Designing a minibinder against a bacterial BD-FAE-like domain

This site posed a mixed chemical problem. The target, a bacterial BD-FAE-like domain-containing protein, presented a strand with backbone groups available for hydrogen bonding, beside nonpolar side chains bordered by charges. A binder had to cover the greasy surface without leaving polar groups stranded. Nothing was measured in a laboratory; every structure and outcome was a computed prediction.

Target: MSYDIKVEDVEYIRHAGAPLLARLYRPQGTGPFPIMVELHGGAWCRSDRLADKVIHEPLARSGVIVAAPDWRQPPVAPYPASFQDIHYAIRWLKARANDLGSRPDMVGSMGN

Starting binder: MSRLTPSLTIDTKKGYIESSSSKGKKRKIDGLSKEEIKEQMREMLESWIEEFGFDPELAKFLSNVADVFAMAIESSEDESPTLRFEMERDED

Co-folded model of the target and the binder:
Amino acid sequence: MSYDIKVEDVEYIRHAGAPLLARLYRPQGTGPFPIMVELHGGAWCRSDRLADKVIHEPLARSGVIVAAPDWRQPPVAPYPASFQDIHYAIRWLKARANDLGSRPDMVGSMGN
Amino acid sequence: MSRLTPSLTIDTKKGYIESSSSKGKKRKIDGLSKEEIKEQMREMLESWIEEFGFDPELAKFLSNVADVFAMAIESSEDESPTLRFEMERDED
């Protein structure tokens, strides 16, 4: 099964007036669709085109909501700001899972 | 006994694929072709779904995760990433 995809950027938290966004790759159709939180800040971030082509878009076309949040990193904010933002993003998505066409018990994360 | 959370790891640097299961399966992938690695992932998917994917929607989700890992391995001409997936629990 292959779904049409809509891609949108959403704000999930704001720090001192500076928003953090999550990019959502949303399959269009009858759900529920699980949510995959993609947590990479590693080597293949510099290959955003590859991640979109290989991971985000194909996964979303298969019926998974892909959420790629941004988070604070040094030097913007020291450890553990990144873990706090990631944890918050996951909880933010679980709280909105039903509204996004998912279920709170179908949220997972993927990273390296 | 501790609660198992569905997880799947591929680590190309250490040369293994591992899934969480009651049996603790870890499989070496050193020297395997991309097709052979995909076959190992299919076998692990069967074990994974048998233990964790009892809800049809959750089983479909775990199958999609395995497909993503297979696609990442197949398409990584420069380097294969180290990938780990896990379910996000509500209470822990």

The 92-residue binder, the first running best, met the target mainly through its second helix and fourth strand. All changes were to the binder, each set made on the running best and compared with it.

Design 1. Serine in place of Met71, glutamine in place of Glu79 and asparagine in place of Leu83 lowered predicted affinity. No reliable binding arrangement emerged. Met71 had rested against target Pro58 and Leu83 against target Trp44, while Glu79 had no steady partner, so lost nonpolar contact was a plausible cause.

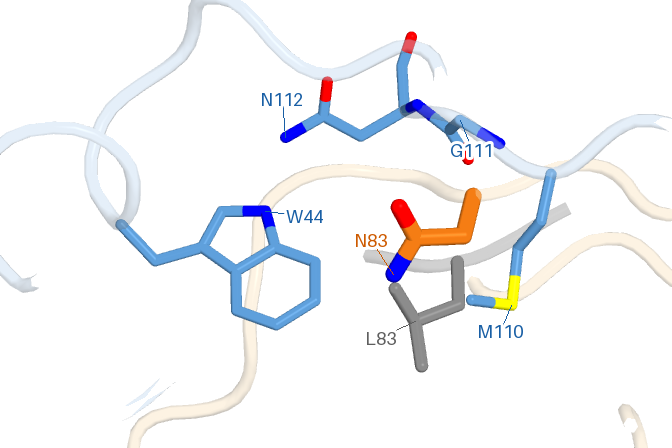
Asparagine in place of Leu83, overlaid on the earlier pose near target Trp44 and Met110, with the old side chain gray, the new orange and target residues blue. In every panel, a dashed line is a polar contact in that particular model; some don't hold up in repeat predictions, and the text doesn't count them.

Design 2. With methionine in place of Leu58 and lysine in place of Ala72, predicted affinity increased. Both helix positions had only grazed the target. Met58 now lay against target Met106, while Lys72 formed a salt bridge with target Glu38 and leaned on target Ile55 and Met110. Lysine's long hydrocarbon stem and charged tip seemed suited to this mixed patch. The pair entered the running best.

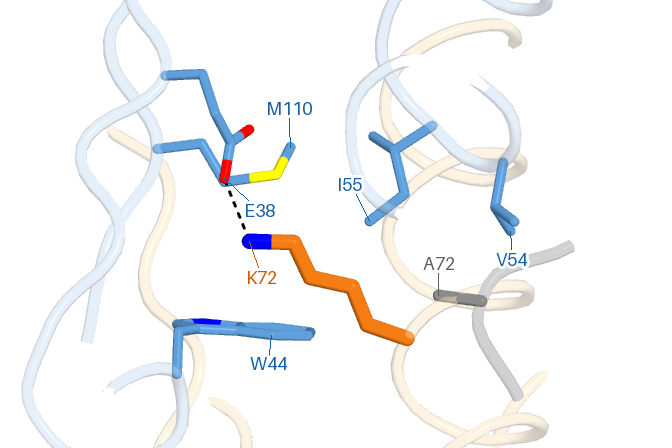
Lysine in place of Ala72, with target Glu38, Ile55 and Met110.

Design 3. Tryptophan in place of Asp55, glutamine in place of Asn64 and phenylalanine in place of Val65 gave much lower predicted affinity. The complex could not be modelled with confidence. Tryptophan could not keep Asp55's salt bridge to target Arg103, and phenylalanine may have crowded target Met36, where valine had fitted.

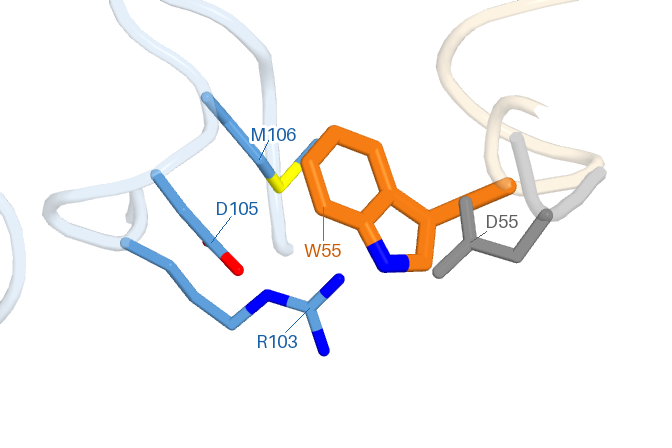
Tryptophan in place of Asp55, with target Arg103, Asp105 and Met106.

Design 4. Predicted affinity was higher with lysine in place of Asn64 and aspartate in place of Glu88. Lys64 hydrogen-bonded to the backbone of target Ser62. On the strand, Asp88 gave up glutamate's hydrogen bond to target Ser109 but formed salt bridges with target Arg91 and Lys94, perhaps because its shorter side chain placed the charge better. Both were carried forward.

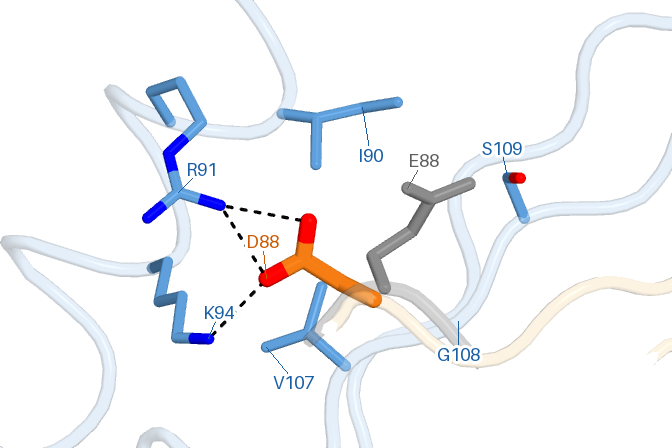
Aspartate in place of Glu88, with target Arg91, Lys94, Val107 and Ser109.

Design 5. Tryptophan in place of Glu57, with tyrosine in place of Arg89, decreased predicted affinity sharply. Trp57 added target Pro34 to its contact with target Met106, but binder Met58 and Met71 lost their contacts, suggesting that the bulky ring disturbed the helix's fit. Tyr89, like the arginine, only skimmed the target.

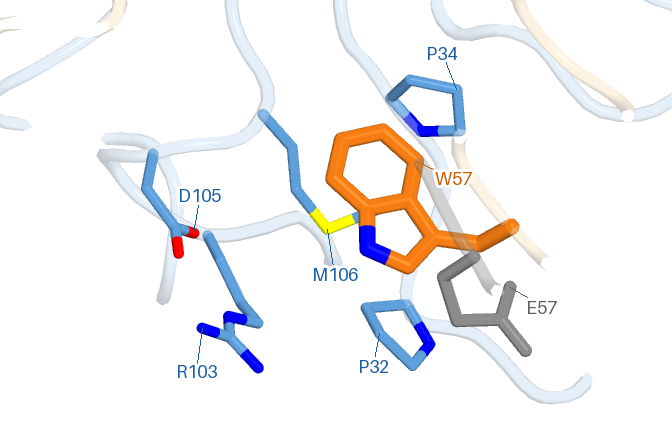
Tryptophan in place of Glu57, with target Pro32, Pro34 and Met106.

Design 6. Glutamate in place of Phe69 and arginine in place of Lys72 left predicted affinity far lower. The binder's placement became uncertain. Arginine kept the charge that had paired with target Glu38, so the likelier problem was putting an acid where phenylalanine had covered target Met110.

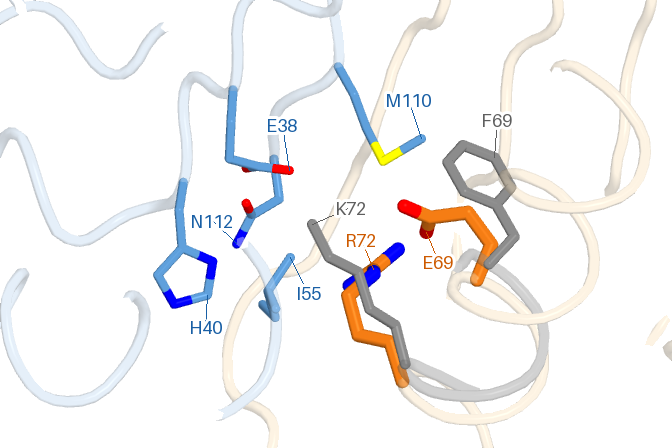
Arginine in place of Lys72 and glutamate in place of Phe69, overlaid on the earlier pose near target Glu38 and Met110.

Design 7. Predicted affinity decreased with glutamine in place of Asp55 and methionine in place of Phe61. Gln55 traded the salt bridge with target Arg103 for a hydrogen bond to target Asp105. Met61 still touched target Pro34 and Met36, and reached target Val64, but the binder shifted and Lys64 lost its hydrogen bond. A flexible chain may have seated the helix less well than a flat ring.

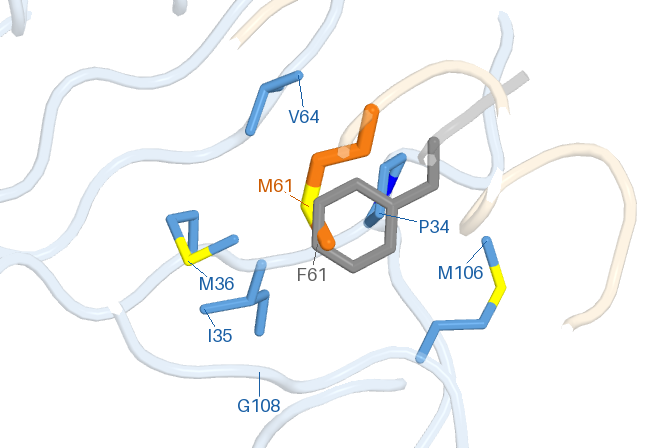
Methionine in place of Phe61, with target Pro34, Met36 and Val64.

Design 8. Leucine in place of Phe61 and tyrosine in place of Arg84 brought a large decrease in predicted affinity. No dependable complex was obtained. Arg84 had bonded to target Gly111 through its backbone, as tyrosine also could, which cast more suspicion on losing the ring against target Pro34 and Met36.

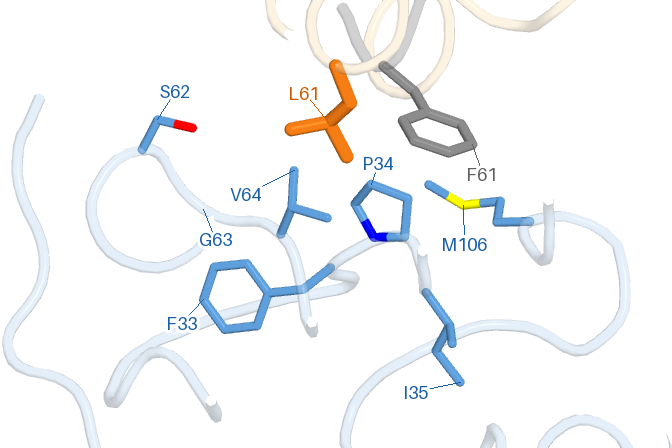
Leucine in place of Phe61, overlaid on the earlier pose near target Pro34 and Val64.

Design 9. Isoleucine in place of Glu57 and serine in place of Asp90 raised predicted affinity. Ile57 extended the contact with target Met106 to target Pro32 and Pro34, a nonpolar patch that apparently suited a compact hydrophobic residue better than an acid or tryptophan. Position 90 still only brushed target Lys94. Although the salt bridges to target Arg103 and Arg91 disappeared, this became the running best.

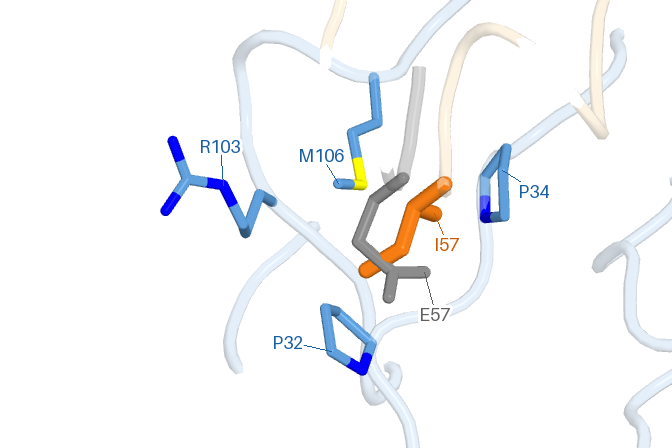
Isoleucine in place of Glu57, with target Pro32, Pro34 and Met106.

Design 10. With tyrosine in place of Val68 and serine in place of Glu86, predicted affinity was lower. Tyr68 stayed against target Met110 and gained a hydrogen bond to target Glu38; Ser86 kept the backbone pairing with target Ser109 and added another bond to it. Binder Val65 and Asp88 lost some packing, but the contacts did not clearly explain the result.

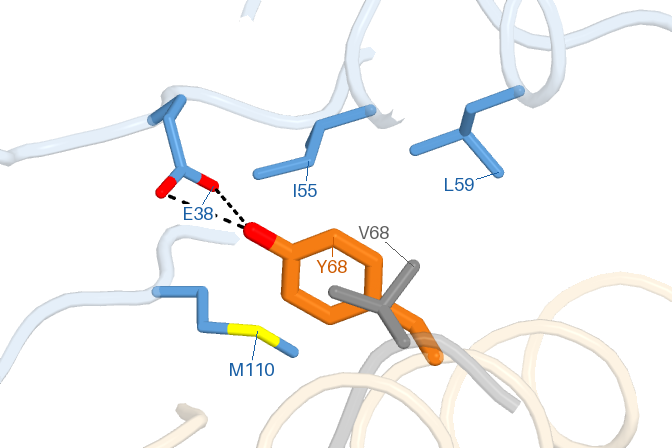
Tyrosine in place of Val68, with target Glu38, Ile55 and Met110.

Design 11. Isoleucine in place of Phe61, methionine in place of Arg84 and aspartate in place of Glu86 greatly decreased predicted affinity. The model could not place the binder reliably. Isoleucine may have covered target Pro34, Met36 and Val64 poorly, and aspartate, which favors strands only weakly, may have loosened the pairing with target Ser109.

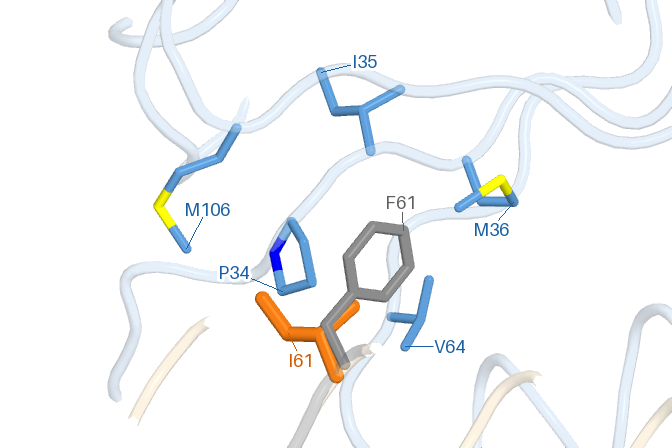
Isoleucine in place of Phe61, with target Pro34, Met36 and Val64.

Design 12. Predicted affinity was much lower with alanine in place of Lys72 and phenylalanine in place of Met87. Ala72 still touched target Trp44, but the salt bridge to target Glu38 was gone, probably a costly loss. Phe87 added contact with target Gly108, while its strand neighbors Phe85 and Asp88 each lost some packing.

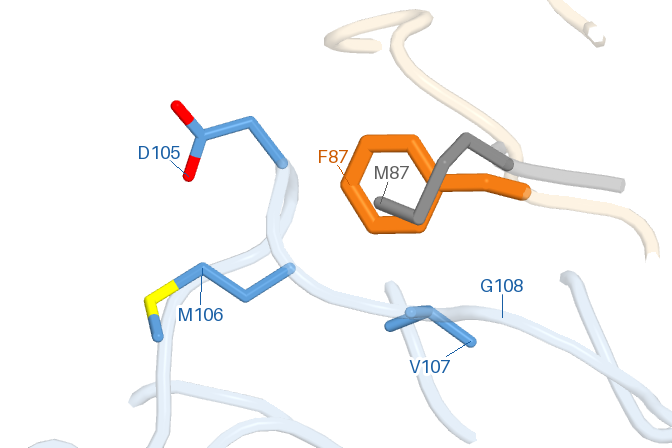
Phenylalanine in place of Met87, with target Met106, Val107 and Gly108.

Design 13. Lysine in place of both Ser75 and Phe85 decreased predicted affinity steeply. No trustworthy arrangement remained. Ser75 had hydrogen-bonded to target Trp44, and Phe85 had covered target Met36 and the strand from Gly108 to Met110, where a charge would probably be buried without a partner.

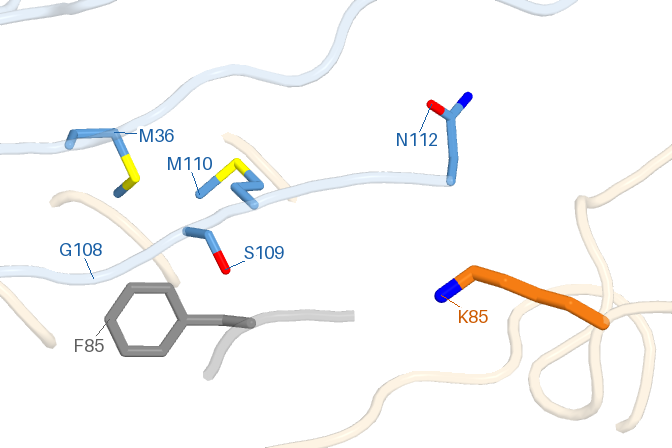
Lysine in place of Phe85, overlaid on the earlier pose near target Met36, Gly108 and Met110.

Design 14. Methionine in place of Phe61, leucine in place of Val65 and aspartate in place of Leu83 gave far lower predicted affinity. The binding geometry was unresolved. Leu83 had made little contact, but Phe61 and Val65 had both met target Met36, so reshaping them together may have spoiled that fit.

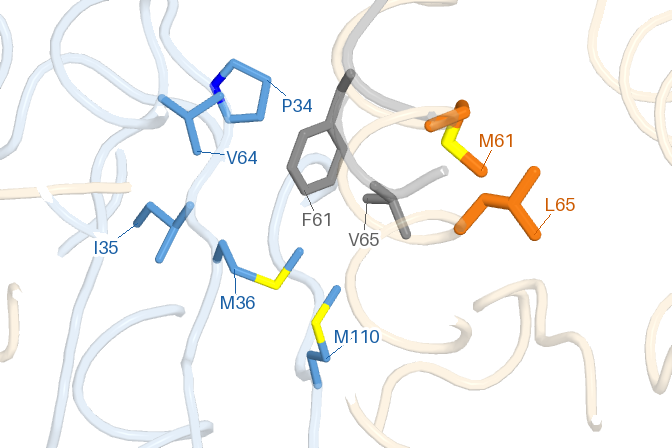
Methionine in place of Phe61 and leucine in place of Val65, overlaid on the earlier pose near target Pro34, Met36 and Met110.

Design 15. With methionine in place of Phe61, tyrosine in place of Lys64 and arginine in place of Glu86, predicted affinity decreased greatly. Met61 missed target Val64, Tyr64 lost lysine's hydrogen bond to target Ser62, and binder Lys72 lost its salt bridge. Arg86 preserved the backbone pairing, so the damage appeared to lie mainly along the helix.

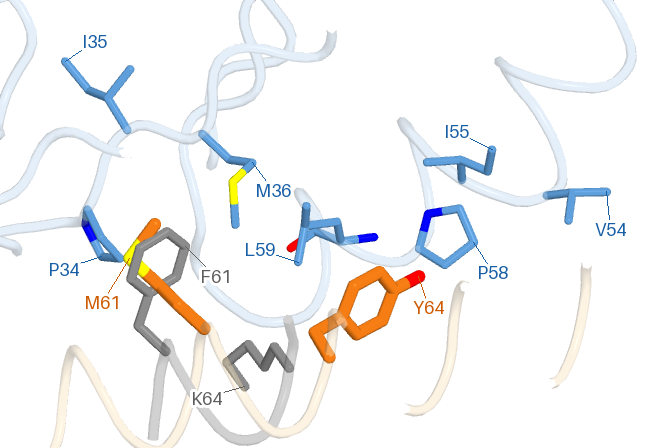
Tyrosine in place of Lys64 and methionine in place of Phe61, with target Pro34, Met36 and Leu59.

Design 16. Lysine in place of Glu79, serine in place of Arg84 and leucine in place of Met87 increased predicted affinity. Position 79 still had no steady partner, Ser84 kept the backbone bond to target Gly111, and Leu87 touched target Met106 and Val107 more lightly than methionine had. Binder Ser90 gained a hydrogen bond to target Lys94, though Asp88 lost contacts, leaving the improvement largely unexplained. All three changes were kept.

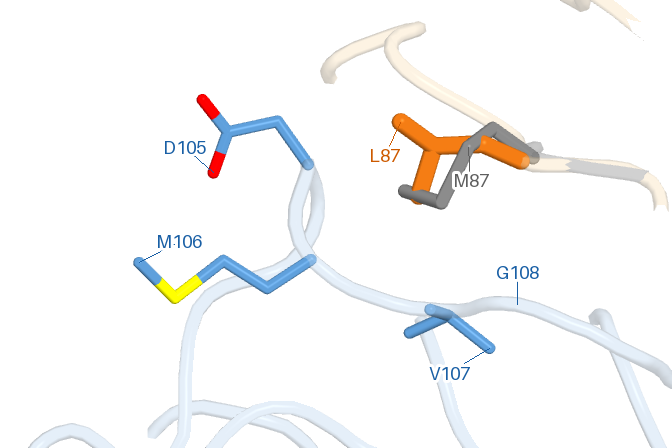
Leucine in place of Met87, with target Met106, Val107 and Gly108.

Design 16 was the overall best, with a confidently modelled interface and much higher predicted affinity than the start.

Final binder: MSRLTPSLTIDTKKGYIESSSSKGKKRKIDGLSKEEIKEQMREMLESWIEEFGFDPIMAKFLSKVADVFAMKIESSEDKSPTLSFELDRSED

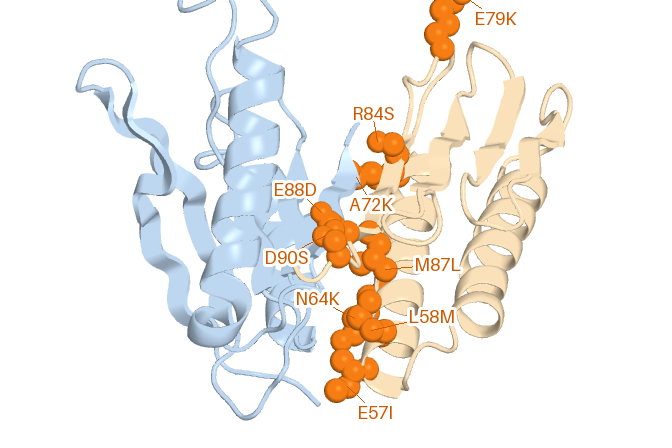
The final complex, with the target pale blue, the binder pale orange and side chains that differ from the start as orange spheres.

Because changes came in groups, the preferences of single positions remained inferences. The predictions favored a binder strand pairing through its backbone at 84, 86 and 88 with target Gly111, Ser109 and Val107, and a nonpolar face over target Pro34, Met36, Met106 and Met110. That face used phenylalanine at binder positions 61, 69 and 85, small valines at 65 and 68, isoleucine at 57 and methionine at 58. Around it, they favored binder Lys72 facing target Glu38, Lys64 reaching the backbone of target Ser62, and Asp88 beside target Lys94.

The predictions disfavored designs that replaced Phe61, put charges at 69 or 85, removed Lys72, or introduced large rings at 57, 65, 68 or 87, even when those rings added contacts.